# Recognition of a RelE toxin by an antibody Fv

The target was RelE from Actinomycetaceae, the toxin of a toxin–antitoxin addiction module. The sequence used may represent one domain of the protein.

Target sequence: MWIFQFHETGCKAVFKKFAPQQALLEDAITHALNAQLETDFVKTKLASRRTFEGLKVYECRVNTGKLPALRVAFTVRDRTVTVVYLSNHIQKSDFTHEIEAFLK

Starting Fv, heavy-chain (VH) and light-chain (VL) variable domains: VH: EVKLVESGGGLVKPGGSLKLSCAASGFTFSSLAMSWVRQTPEKRLEWVVSITSGGRADYLDSVKGRFTVSRDNARNILYLQMTSLRSEDTAMYFCARNQYLPGSGNFSMDVWGAGTSVTVSS VL: DVLMTQTPLSLPVSLGDQASISCRSSQTLLQPGISLSADWFLQKPGQSPKLLIYKTSIRFSGVPDRFSGSGSGTDFTLKISRVEAEDLGVYYCFQILSPHFTFGGGTKLEIK

The site comprised the target's N-terminal strand and its continuation (M1 to E8), a helical face bearing E26, D27 and T30, and a loop around R79. In the starting model, the heavy-chain CDR-H3 loop lay against both strand and helix, CDR-H2 met R79, and the light-chain CDR-L1 loop lay beside Q5, H7 and E8.

All structures and binding changes described here were predicted by computation, not observed in experiments. Numbering is sequential along each chain. Mutations always belong to the antibody, and other residues without a chain label belong to the target.

## 1. Heavy-chain D58V/light-chain G33R

The predicted effect of heavy-chain D58V/light-chain G33R on binding was unfavorable. Heavy-chain D58, in CDR-H2, had formed a salt bridge with R79 and a hydrogen bond to the M1 backbone, while light-chain G33, in CDR-L1, had bonded backbone to backbone with E8. The variant could not be placed reliably on the target. Valine can supply neither of aspartate's polar interactions, a plausible cost, though this step did not separate the mutations. The starting design remained the running best.

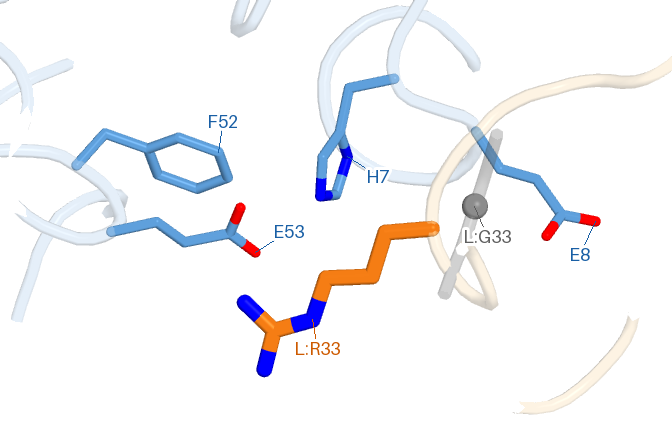
Light-chain G33R near H7, E8, F52 and E53, with the old side chain in gray, the new in orange and target residues in blue. Each close-up shows one of several predicted models, with close polar atoms joined by dashes; the discussion ignores those that don't recur across predictions.

## 2. Heavy-chain Y100K/F107P

For heavy-chain Y100K/F107P, the computed call was better binding. Both positions lie in CDR-H3. The tyrosine had rested against T30 and N34, whereas the lysine hydrogen-bonded to T30. Proline preserved the phenylalanine's contact with M1. Heavy-chain R56 gained a salt bridge to E38, while hydrogen bonds from heavy-chain T52 to E38 and heavy-chain G105 to T30 disappeared.

Lysine may suit this acidic helix, and proline may stiffen the loop, but neither was tested alone. The pair was carried forward.

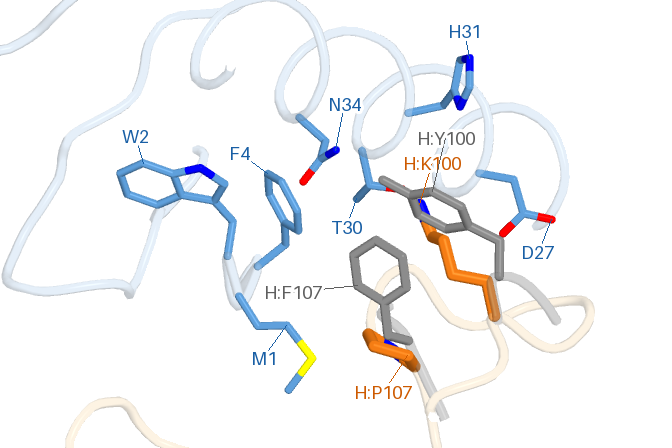
Heavy-chain Y100K/F107P with target residues M1, W2, F4, D27, T30, H31 and N34.

## 3. Heavy-chain S104R/light-chain G33K

In the heavy-chain S104R/light-chain G33K variant, the predicted hold on the target was far weaker. The CDR-H3 serine had only grazed D27, and the CDR-L1 glycine had made its backbone bond with E8. Although each mutation put a positive charge near an acidic residue, no dependable pose emerged, leaving the cause unresolved. Both were discarded.

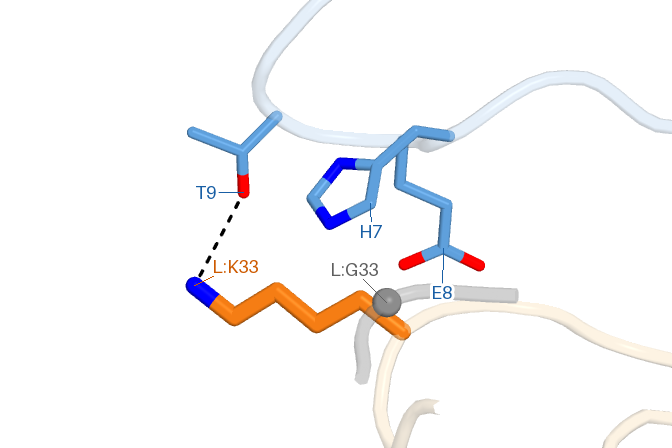
Light-chain G33K beside target residues H7, E8 and T9.

## 4. Heavy-chain S50R/light-chain L36M/I96N

Judged against the running best, heavy-chain S50R with light-chain L36M/I96N greatly diminished predicted binding. The CDR-H2 serine had lightly touched M1, the CDR-L1 leucine had brushed Q5, and the CDR-L3 isoleucine had packed against I3. The new complex was too uncertain to interpret. Crowding near M1 or loss of a nonpolar partner for I3 could have contributed. None of these mutations was kept.

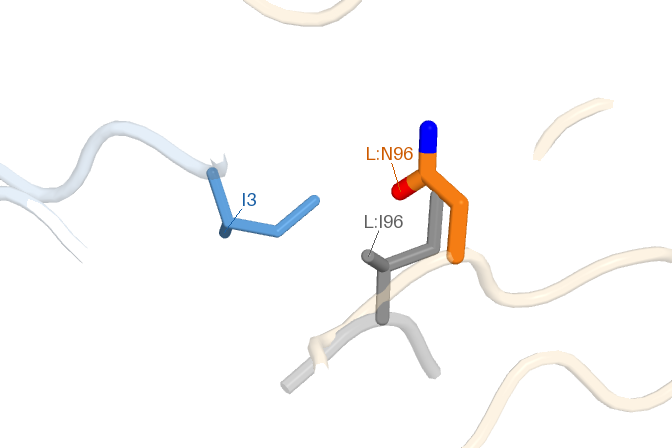
Light-chain I96N beside target residue I3.

## 5. Light-chain P99L

Light-chain P99L had essentially no effect on predicted binding. In the running best, this CDR-L3 proline made only marginal contact with D78, whereas leucine lay against both D78 and R79. Hydrogen bonds also appeared from the heavy-chain S104 backbone to D27 and from light-chain Q31 to E53. A larger hydrocarbon may have had little to offer this charged loop, and proline stayed.

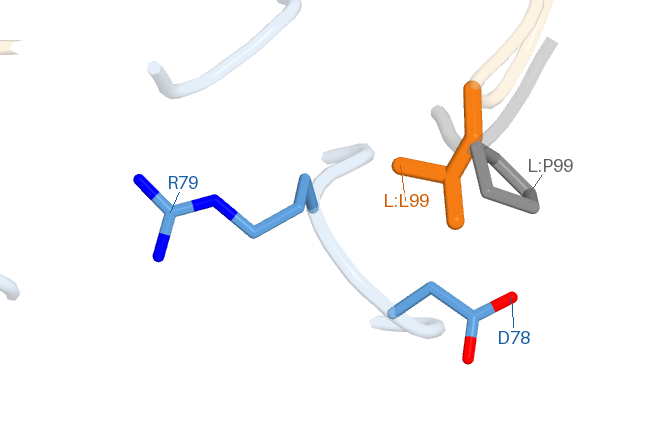
Light-chain P99L with target residues D78 and R79.

## 6. Light-chain G33R

For light-chain G33R alone, the computed call was no appreciable difference. Arginine retained the glycine's backbone bond with E8 and added packing against H7, but light-chain P32 and I34 lost their own H7 contacts. Elsewhere, backbone bonds formed from heavy-chain S104 to D27 and light-chain P99 to R79.

The position thus tolerated a long, basic side chain, which pointed toward the heavy-chain mutations as the likelier liabilities in steps 1 and 3. The inference is tentative, because step 1 had a different background and step 3 used lysine. Glycine was retained.

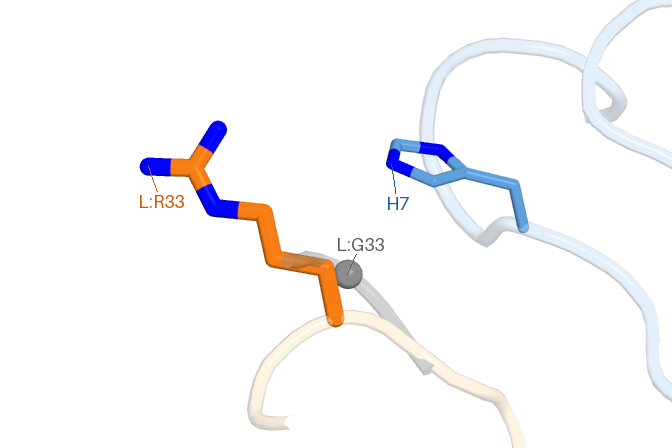
Light-chain G33R against target residue H7.

## 7. Light-chain S35I

In the light-chain S35I variant, the modelled hold on the target was stronger. This CDR-L1 serine had hydrogen-bonded to E8. Isoleucine instead packed against F6, E8 and F15, and its backbone bonded to that of F6. The heavy-chain S104 backbone gained a bond to D27, while heavy-chain D58 and K100 lost theirs to M1 and T30, and light-chain Q31 left E53.

Covering the aromatic patch while pairing with the strand probably outweighed these losses, since a side-chain hydrogen bond near the surface must compete with water. The variant became the running best.

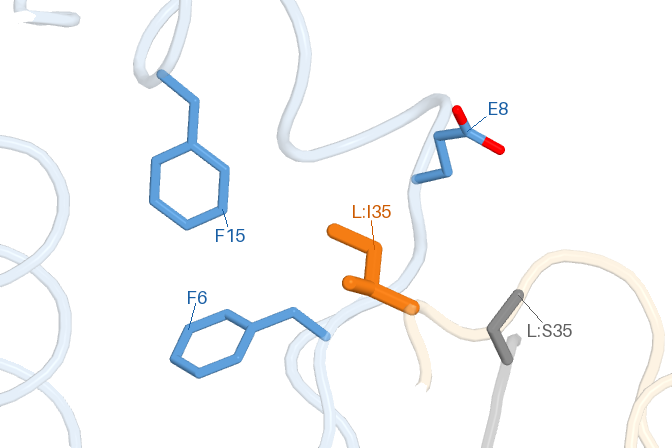
Light-chain S35I with target residues F6, E8 and F15.

## 8. Heavy-chain S50K/P102R

Relative to the running best, heavy-chain S50K/P102R diminished predicted binding. In CDR-H2, lysine pressed against M1, which serine had scarcely reached. In CDR-H3, arginine only skimmed L24 and D27, much as proline had skimmed D27. Light-chain Q31 gained a hydrogen bond to Q5.

Neither new charge found a salt bridge on the target. As in step 4, a long basic residue may have been ill suited beside the nonpolar M1 side chain, though neither step isolated it. The pair was dropped.

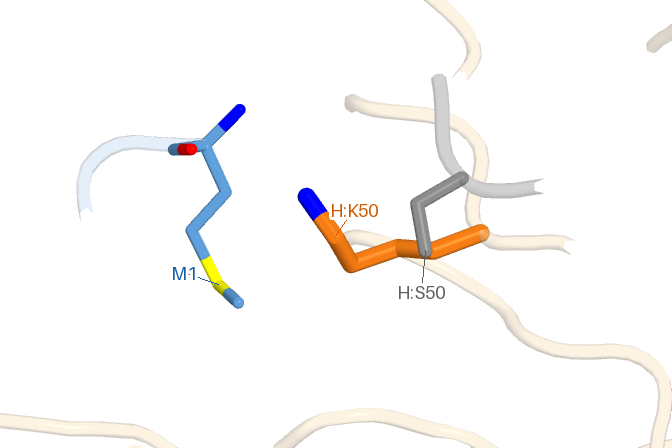
Heavy-chain S50K beside target residue M1.

## 9. Heavy-chain G103N

Heavy-chain G103N was predicted to be unfavorable for binding. The glycine, in CDR-H3, had hydrogen-bonded to D27 through its backbone. Asparagine lost that bond and rested on A23, and a restored bond from heavy-chain K100 to T30 did not compensate. Glycine may have allowed a close approach or backbone conformation that a side chain hindered. It was kept.

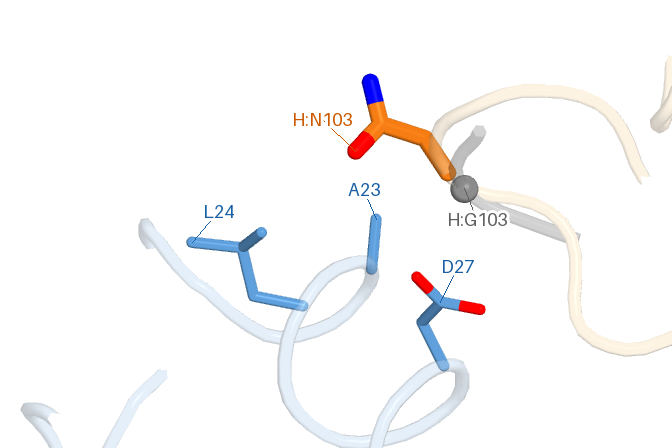
Heavy-chain G103N near target residues A23, L24 and D27.

## 10. Heavy-chain G105N/light-chain L97F/F101V

For heavy-chain G105N with light-chain L97F/F101V, the computed call was much worse binding. The CDR-H3 glycine had lain loosely by F4, D27 and T30, whereas asparagine bonded to the F4 backbone and packed against T30. In CDR-L3, phenylalanine traded leucine's glancing contact with Q5 for one with I3, and valine lost the former ring's packing on M1 and I3.

Heavy-chain K100 gained a salt bridge to D27, but heavy-chain G103 and S104 lost their backbone bonds to it. Those losses and the reduced cover of M1 and I3 may together explain the decline. The running best stood.

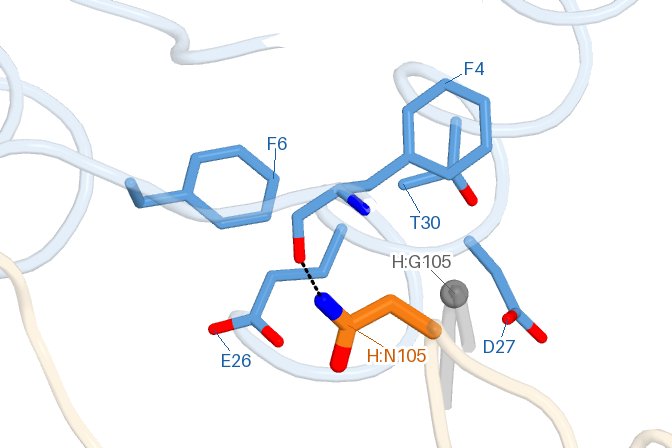
Heavy-chain G105N among target residues F4, F6, E26, D27 and T30.

## 11. Heavy-chain T52D/N106I/light-chain S98G

In the variant combining heavy-chain T52D/N106I with light-chain S98G, the predicted hold was stronger. The CDR-H2 aspartate packed on M1 as threonine had. In CDR-H3, isoleucine touched I3 and F4 only lightly, giving up asparagine's closer packing and bond to the F4 backbone. In CDR-L3, glycine surrendered serine's bond to T80 and lay loosely near I3, Q5 and T80.

The new bonds arose elsewhere: heavy-chain G105 paired with the F4 backbone and light-chain Q31 bonded to Q5, although heavy-chain S104 released D27. The loops may have settled better along the strand, but no single mutation could be credited. All three were carried forward.

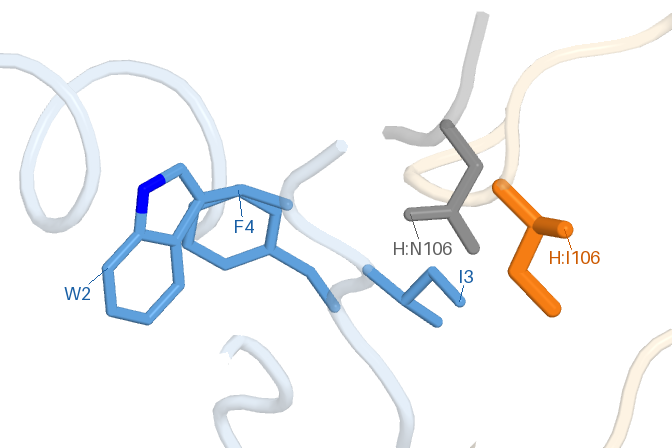
Heavy-chain N106I beside target residues W2, I3 and F4.

## 12. Heavy-chain G103K/light-chain L97H/F101L

Compared with the running best, heavy-chain G103K with light-chain L97H/F101L reduced predicted binding. Like asparagine in step 9, lysine lay against A23 and forfeited the glycine's backbone bond to D27. In CDR-L3, histidine lost leucine's faint contact with Q5, while the new leucine maintained the phenylalanine's packing on M1. Heavy-chain D52 lost its M1 contact. The recurring loss at D27 was the likeliest explanation, and the set was discarded.

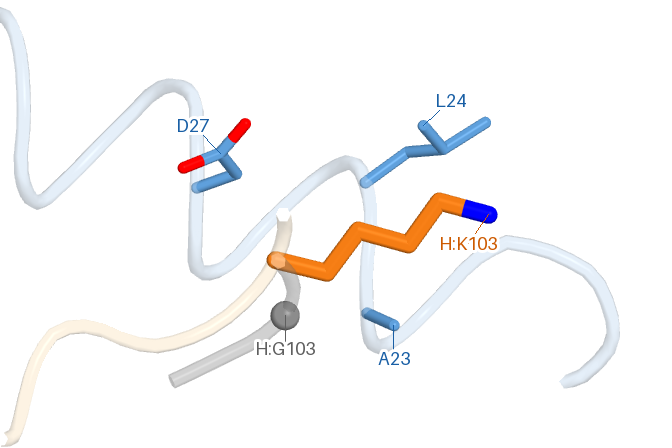
Heavy-chain G103K near target residues A23, L24 and D27.

## 13. Heavy-chain I106M

The modelled effect of heavy-chain I106M on binding was unfavorable. Methionine packed more fully against I3 and F4 than isoleucine had. Heavy-chain D58 bonded to the M1 backbone, the light-chain G98 backbone bonded to Q5, and light-chain F101 regained I3. However, heavy-chain G103 and G105 lost their backbone bonds to D27 and F4, and heavy-chain D52 left M1. The longer side chain may have displaced CDR-H3 from its anchors. Isoleucine stayed.

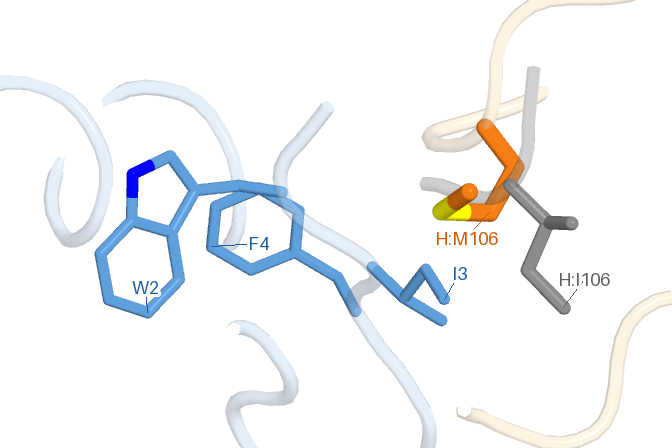
Heavy-chain I106M against target residues W2, I3 and F4.

## 14. Light-chain Q31E

For light-chain Q31E, the computed call was no real difference. Glutamate hydrogen-bonded to Q5 just as the CDR-L1 glutamine had. The two are similar in size and both accept hydrogen bonds, so charge apparently mattered little here. The mutation was not adopted.

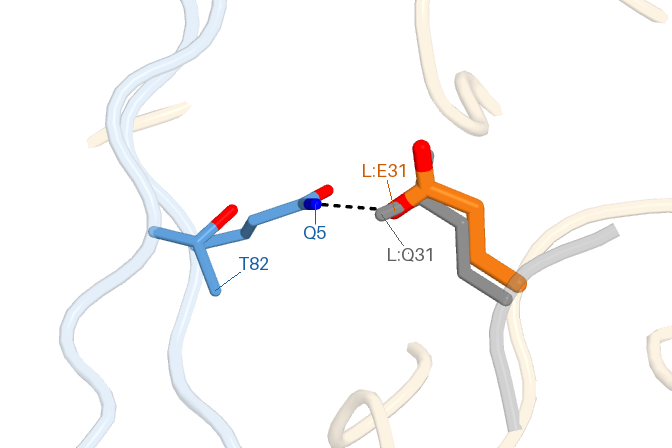
Light-chain Q31E with target residues Q5 and T82.

## 15. Light-chain F101I

In the light-chain F101I variant, the predicted hold was about the same. Isoleucine only brushed M1, where the ring had packed. Heavy-chain D52 also lost M1, while heavy-chain K100 gained a bond to the W2 backbone. An aromatic residue therefore seemed dispensable at this CDR-L3 position, although phenylalanine was retained.

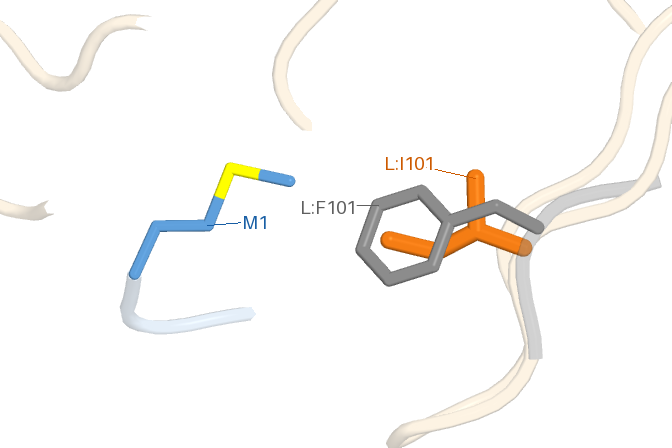
Light-chain F101I beside target residue M1.

## 16. Heavy-chain G105A/I106N

Judged against the running best, heavy-chain G105A/I106N conferred no clear change in predicted binding. Alanine lost the glycine's backbone bond with F4 and merely grazed F4, F6 and T30. The restored asparagine bonded to the F4 backbone instead and packed against I3 and F4, perhaps offsetting the loss.

Contacts elsewhere shifted as in step 13, except that the heavy-chain G103 bond to D27 survived, again suggesting its importance. The pair was not adopted.

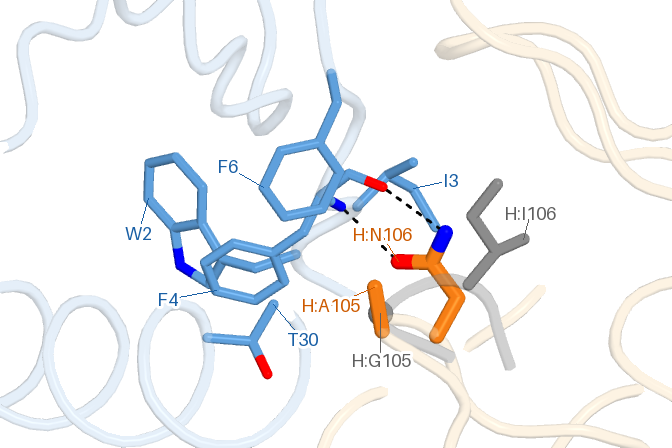
Heavy-chain G105A/I106N with target residues W2, I3, F4, F6 and T30.

## The final design and the target's preferences

The best design overall came from step 11 and carried heavy-chain T52D/Y100K/N106I/F107P and light-chain S35I/S98G. It was predicted to bind far better than the starting Fv, with moderate confidence in the modelled interface.

Final sequence: VH: EVKLVESGGGLVKPGGSLKLSCAASGFTFSSLAMSWVRQTPEKRLEWVVSIDSGGRADYLDSVKGRFTVSRDNARNILYLQMTSLRSEDTAMYFCARNQKLPGSGIPSMDVWGAGTSVTVSS VL: DVLMTQTPLSLPVSLGDQASISCRSSQTLLQPGIILSADWFLQKPGQSPKLLIYKTSIRFSGVPDRFSGSGSGTDFTLKISRVEAEDLGVYYCFQILGPHFTFGGGTKLEIK

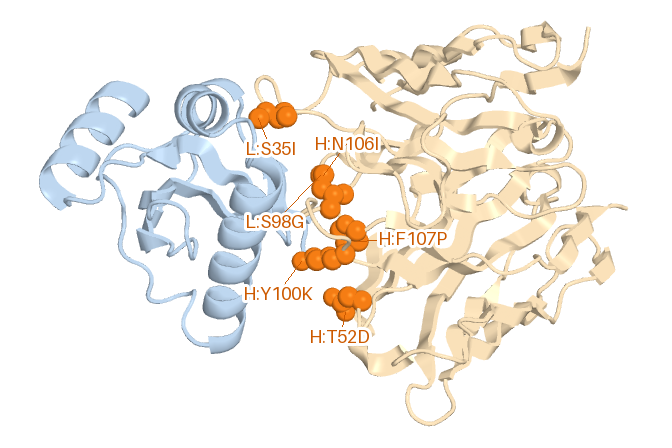
The final complex, with the target in pale blue, the antibody in pale orange and side chains that differ from the start as orange spheres.

The predictions favored a binder that followed the target's N-terminal strand, with backbone bonds from heavy-chain G105 to F4, light-chain I35 to F6 and light-chain G33 to E8. The clearest side-chain preference was for nonpolar isoleucine over serine at light-chain 35, covering F6 and F15. Heavy-chain A33, D52, N98 and P107 and light-chain F101 surrounded M1, while Q5 accepted either glutamine or glutamate at light-chain 31.

On the helix, the predictions favored glycine at heavy-chain 103, since every modelled complex that lost its bond to D27 fared worse. Heavy-chain K100, which finally packed on F4, and P107 were supported only as a pair. Salt bridges from heavy-chain D58 to R79 and light-chain K55 to E26 flanked the site and appeared worth preserving.

The changes to avoid, by these predictions, were larger residues at heavy-chain 103, methionine at heavy-chain 106 and, less certainly, long basic residues at heavy-chain 50 and 104. Extra packing brought no predicted benefit when it cost CDR-H3 its backbone bond to D27.